Client: What is the target, and where does the binder sit?

Consultant: It is a periplasmic heavy metal sensor from Alphaproteobacteria, possibly just one domain. A nanobody sits against its helices, on a surface mixing hydrophobic, polar and charged side chains. Every structure and binding effect here is a model's prediction, not an experimental finding.

Client: These are the sequences, each numbered sequentially rather than by an antibody scheme.

Target: MTEDQRTRVQELHAAMQAEAIPLGERLITQETDLDRQFATKAVTPVSLQAATAEIGATQAALRLAHLRYHLSTLDVLTPEQGRRYGELRGYQASGGHGHGHKGHH

Starting nanobody: EVQLVESGGGLVQTGDSLRLSCAASGSTFDDFLAAWFRQAPGKQRELVARVFGDGPPKYADFAKVRFTISRDTAKQTVYLQMSSLRPEDTAVYYCAVIAESDLYWGQGTQVTVSS

Structure prediction before any mutation:
């Protein structure tokens, strides 16, 4: 990458982080609240549906924030750099994704 | 699949220091929100510290002076350095990580501070 490309991508990255931090904190709060509902036996079918919908919306916003950053980064790079970026990022092939266990403590 | 393994807990005395570690396995990720939470018996889980990427950490008021969160991206590990420990710090400490859009929790590590 040229120095100008590097600077621009760093700006895009910082903007993504500023968006993602409050969403991540919200997700942690939402998951903790749902866990508390189960632990105190306060959960109901209605509260469960509402909580999972809120969690899903936050997760979607987080995914969008990260994908928007990658899309904007591709606009800064040359086509060859962009191809290599996609390979290093790992989103092009088999969906090298981490389907980890979540909220299980 | 991502798994988080906390370590470094134990029984210590008032005034001691302890370093907790949280190692991620299964996937490599560079930009994740990492946090430490703690839960004392009969109490709600509370934030201790969090950090996102290379950004500045945020601390709960009780942790600002005595605790330091840090990360080693090459080892996919998050640390909590605790100093000047007090009996009130006795709790199970949990590591939490948000990678992409998913939240992962560790199993917890017990910290017990005797007077």

Each candidate makes substitutions in the baseline, the best nanobody so far. What are D31->L and S101->G likely to do to binding? D31 hydrogen-bonds to target H13, and S101 lies against target Q59.

Consultant: Likely nothing, so the baseline stands. L31 loses H13 and the pose shifts, but G101 keeps a hydrogen bond to Q59, made through the backbone and needing no side chain.

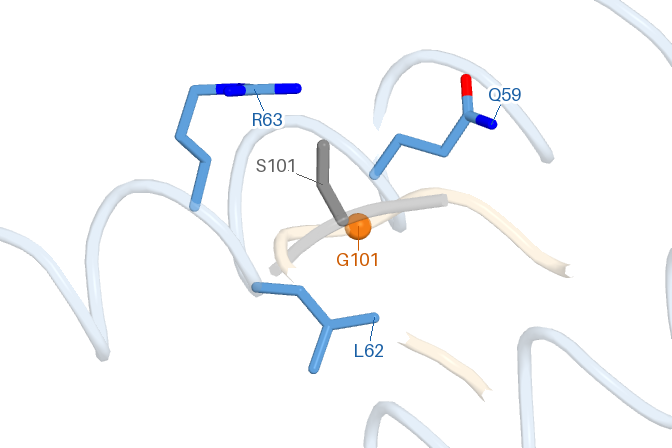
S101->G beside target Q59, L62 and R63, with old side chains gray, new ones orange and target residues blue. These views use one predicted model apiece and draw its polar contacts as dashes; a bond that most other predictions lack is treated as absent in the text.

Client: Choose one label for F52->S, G53->A and L103->R: beneficial, detrimental or neutral. In CDR2, F52 covers target Q17, A20 and I21, while G53 grazes Q17. In CDR3, L103 meets target I28 and E31.

Consultant: Strongly detrimental, by prediction. No reliable pose emerges, possibly because two hydrophobic contact residues turn polar together.

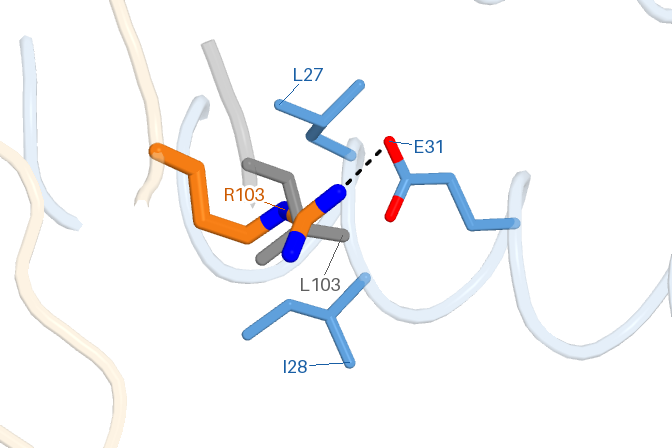
L103->R with target L27, I28 and E31.

Client: Do A35->S, L103->F and Y104->D make a better or worse binder? A35 skims target I28, L103 rests on it, and Y104 has no stable partner.

Consultant: A much worse one, with no dependable pose predicted. Phenylalanine is still hydrophobic, so shape may matter at 103, though either companion substitution could be responsible.

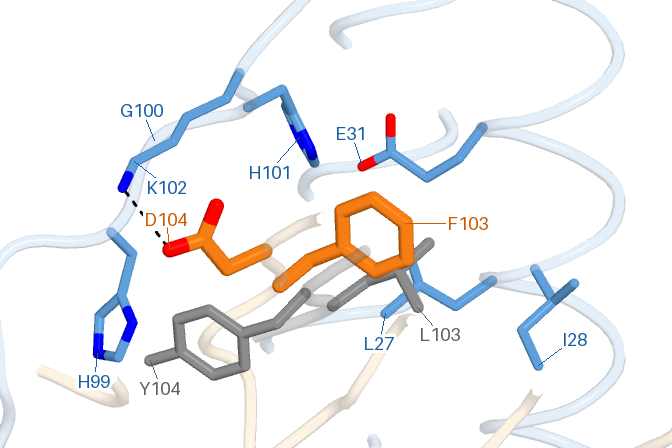
L103->F and Y104->D near target L27, I28 and E31.

Client: Would D31->H, G53->R and Y104->R beat the baseline? D31 bonds to target H13, G53 brushes target Q17, and Y104 makes no lasting contact.

Consultant: Probably not; they'd be even. H31 loses H13, R104 finds no partner, and R53 nears the like-charged target R89. The pose shifts, bringing binder F32 onto target A20, I21 and L62, which may compensate.

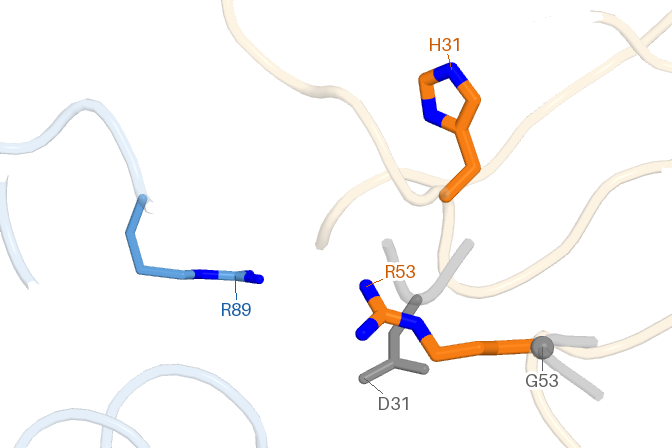
D31->H and G53->R with target R89, the old binder overlaid on the new pose.

Client: What should I expect from F52->Y, D54->H and L103->N? F52 sits on the target's I21 patch, D54 just reaches target Q17, and L103 touches target I28 and E31.

Consultant: Likely much weaker binding, with no trustworthy pose. Added polarity at two hydrophobic contacts is a plausible cause.

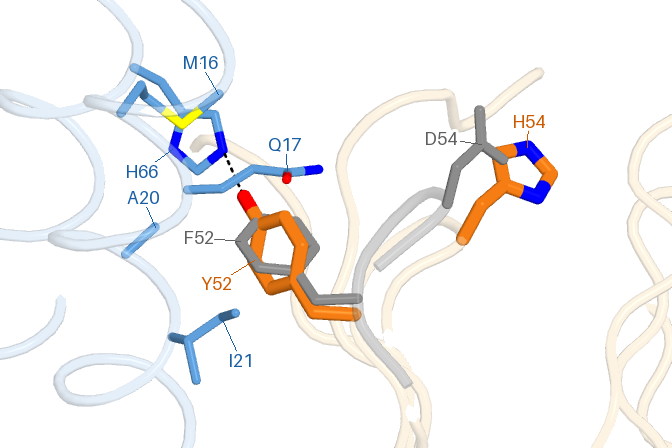
F52->Y and D54->H near target Q17, A20 and I21.

Client: Which label fits D54->P with L103->K? Again, D54 grazes target Q17 and L103 leans on target I28 and E31.

Consultant: Predicted to be severely detrimental, leaving the pose uncertain. Lysine could in principle pair with E31, but may cover I28 poorly; proline could also distort CDR2.

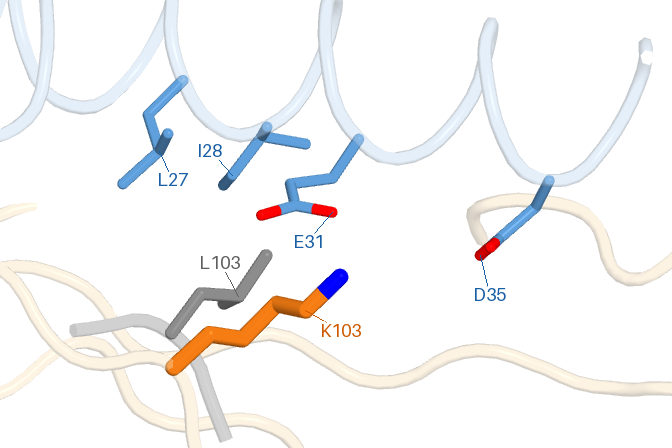
L103->K with target L27, I28, E31 and D35.

Client: Better or worse with F52->A, I98->V and S101->N? F52 spans target Q17, A20 and I21; I98, in CDR3, meets target G24, L27 and I28; S101 holds target Q59.

Consultant: A better binder in the model, and the new baseline. A52 keeps I21, V98 keeps G24 and I28, and N101 retains the backbone bond while reaching target L62 and R63. Binder F32 settles onto A20 and I21, and D30 replaces D31 at target H13. Smaller side chains may let the loops reseat, though no substitution earns the credit alone.

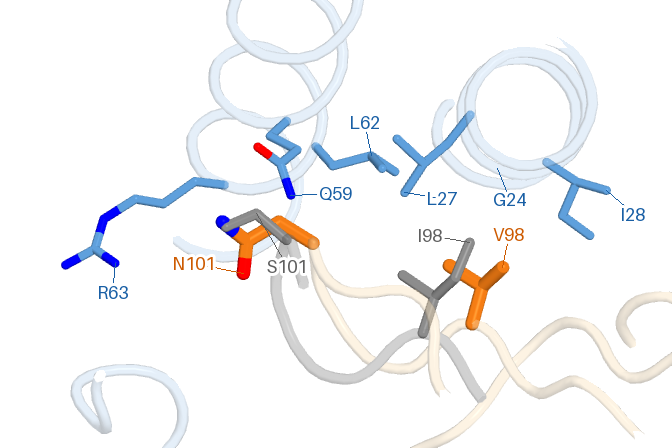
S101->N and I98->V with target G24, L27, I28, Q59, L62 and R63.

Client: Would G53->D, N101->S and D102->N outdo that? G53 skims target Q17 and I21, N101 contacts target Q59, L62 and R63, and D102 hydrogen-bonds to Q59.

Consultant: Probably not; expect a tie. S101 loses L62 and R63, and N102 loses its hydrogen bond. However, D53 bonds to Q17 and binder K58 pairs with target E25, so gains may offset losses.

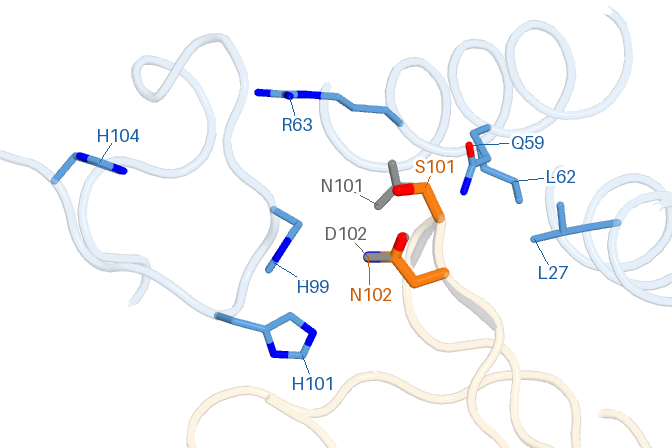
N101->S and D102->N near target Q59, L62 and R63.

Client: What might F32->I, V98->T and E100->N do? F32, in CDR1, now spans target Q17, A20, I21, G24, L62 and H66. V98 meets target G24 and I28, while E100 touches H66 and salt-bridges target R89.

Consultant: Likely diminish binding sharply; no convincing pose remains. Losing a broad aromatic ring and putting a hydroxyl against I28 could each disrupt the hydrophobic center.

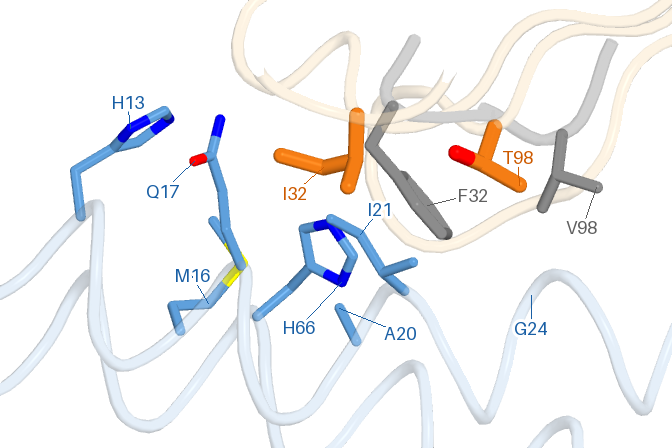
F32->I and V98->T with target Q17, A20, I21, G24 and H66.

Client: How would you label G55->V, E100->G and N101->Y? G55 has no steady partner, E100 engages target H66 and R89, and N101 lies along target Q59, L62 and R63.

Consultant: Neutral, by prediction. V55 reaches target I21, and Y101 keeps asparagine's contacts while hydrogen-bonding to R63. That may balance the salt bridge lost with G100.

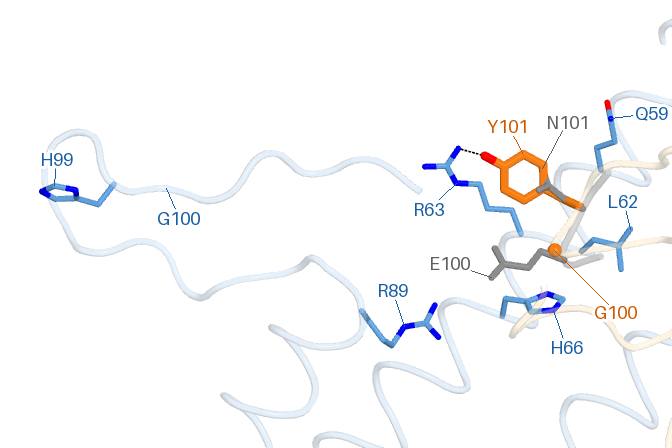
N101->Y and E100->G with target Q59, L62, R63, H66 and R89.

Client: Is the binder better or worse with R50->K, E100->M and L103->E? R50 salt-bridges target E25, E100 does likewise with target R89, and L103 contacts target I28 and E31.

Consultant: Far worse in the model, which finds no credible pose. Glutamate at 103 may repel E31, while one salt bridge is removed and another altered.

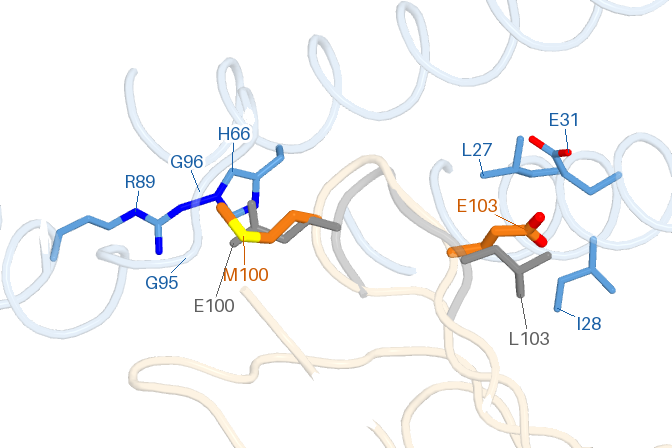
L103->E and E100->M near target I28, E31, H66 and R89.

Client: Would A52->I with D102->Y beat the baseline? A52 touches target I21, and D102 bonds to target Q59.

Consultant: Probably not; it would fall far short. I52 adds contact with target E25, and Y102 only grazes target L27 and Q59. In the shifted pose, binder F32 leaves I21 and N101 leaves target L62, so the extra bulk may displace useful neighbors.

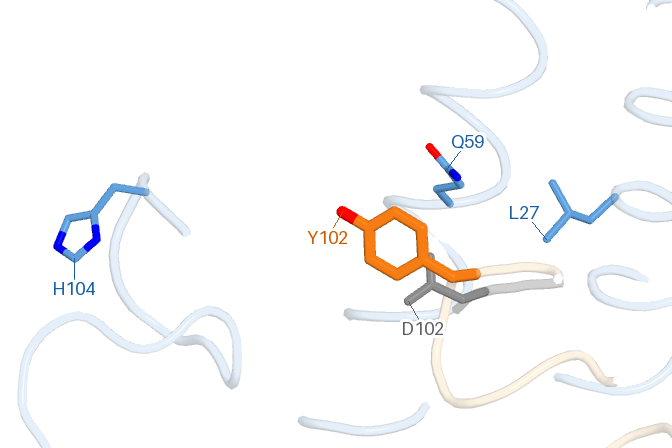
D102->Y with target L27, Q59 and H104.

Client: What are E100->G, D102->N and L103->P likely to do? Their present target partners are H66 and R89, Q59, and I28 and E31, respectively.

Consultant: Likely diminish binding. The salt bridge and hydrogen bond go, and P103 touches target L27 and E31 but misses I28. The first two substitutions each appear in neutral candidates, which casts suspicion on proline without isolating it.

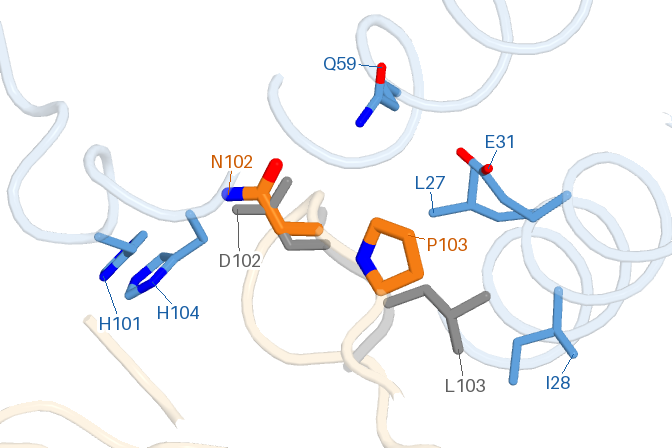
L103->P and D102->N near target L27, I28, E31 and Q59.

Client: Choose a label for F29->E with D102->R. F29, in CDR1, has no stable contact; D102 bonds to target Q59.

Consultant: Predicted beneficial, so this becomes the baseline. E29 salt-bridges target R89, as does binder D30, which leaves target H13. R102 merely brushes target L27, but binder N101 gains a bond to Q59's backbone. Matching acids to R89 is a plausible reason, though the two substitutions aren't separated.

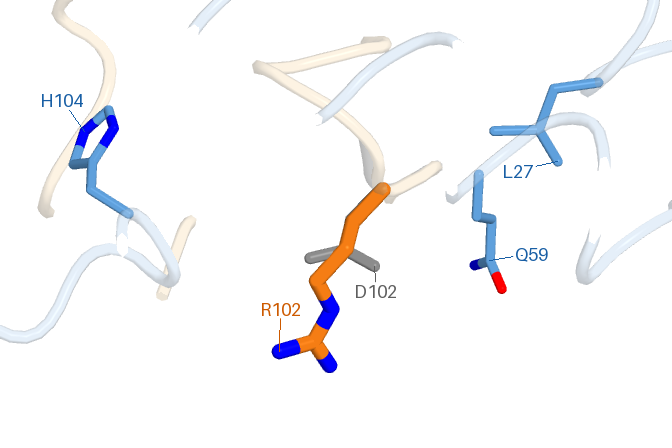
D102->R with target L27, Q59 and H104.

Client: Better or worse with A52->W, G53->F and L103->V? A52 meets target I21, G53 skims it and target Q17, and L103 now covers target L27, I28 and E31.

Consultant: Much worse, the model suggests. V103 keeps those partners, W52 spreads over target Q17, A20, I21 and H66, and F53 reaches target H13. Yet the pose moves, and binder F32 loses A20 and D30 loses target R89. The large rings may crowd out CDR1.

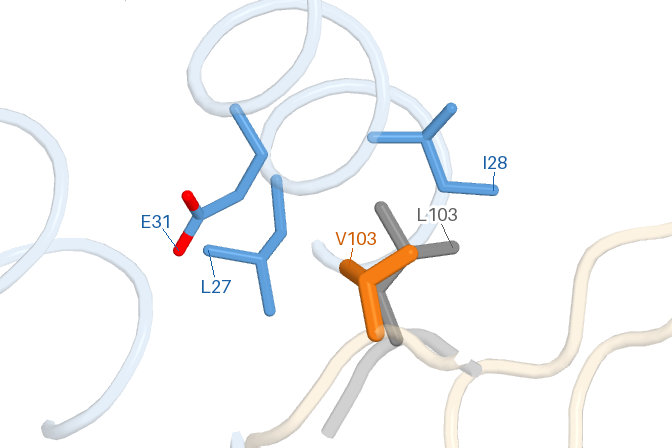
L103->V with target L27, I28 and E31.

Client: Would D31->L, A34->R and G55->L beat the baseline? None of the three currently holds a target contact.

Consultant: Most likely, yes, and all three are kept. L55, in CDR2, lands on target I21, plausibly extending the hydrophobic cover. L31 and R34 find no steady partner, so contacts can't explain any contribution from them.

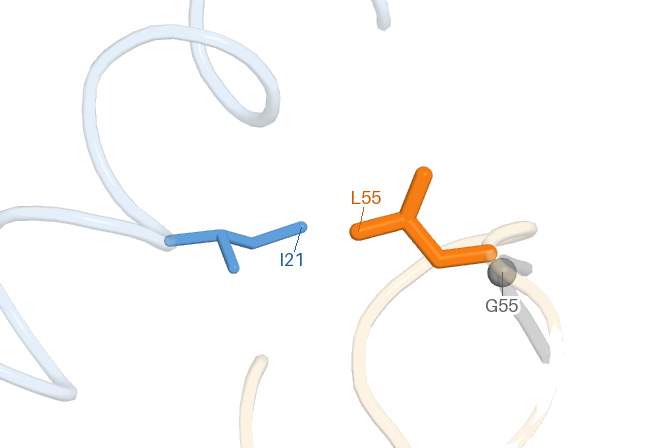
G55->L with target I21.

Client: Which design is best overall?

Consultant: That one, predicted to bind far better than the start, with a confidently modelled interface. It carries F29->E, D31->L, A34->R, F52->A, G55->L, I98->V, S101->N and D102->R.

Final nanobody: EVQLVESGGGLVQTGDSLRLSCAASGSTEDLFLRAWFRQAPGKQRELVARVAGDLPPKYADFAKVRFTISRDTAKQTVYLQMSSLRPEDTAVYYCAVVAENRLYWGQGTQVTVSS

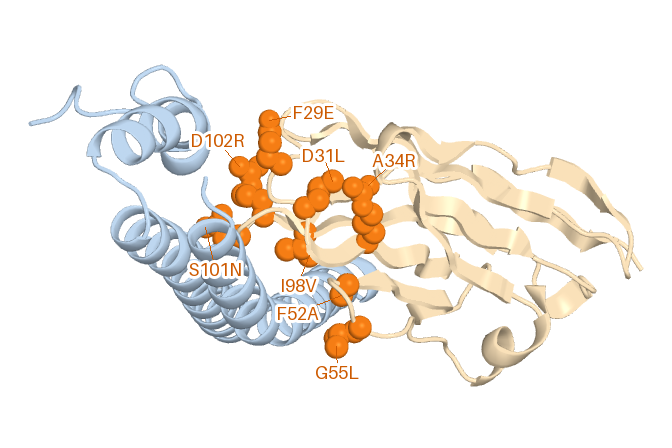
The final complex, target pale blue and binder pale orange, with side chains differing from the start as orange spheres.

Client: So what does this target want?

Consultant: The predictions favor hydrophobic cover along target A20, I21, G24, L27 and I28. Binder F32 supplies a broad ring, with small A52 and L55 joining it on I21. V98, L103 and framework F37 and W105 gather around I28.

At the edges, they favor complementary charges: binder R50 against target E25, and acidic CDR1 residues near target R89, where D30 holds the final salt bridge. Binder E100 ends up paired with target R63. Position 101 bonds to target Q59 through its backbone and tolerates several side chains, with asparagine also reaching target L62.

They argue against enlarging A52, weakening the F32 and V98 pair, or replacing L103, since every candidate doing so is predicted to fare worse. Those substitutions always come in groups, so individual blame remains an inference.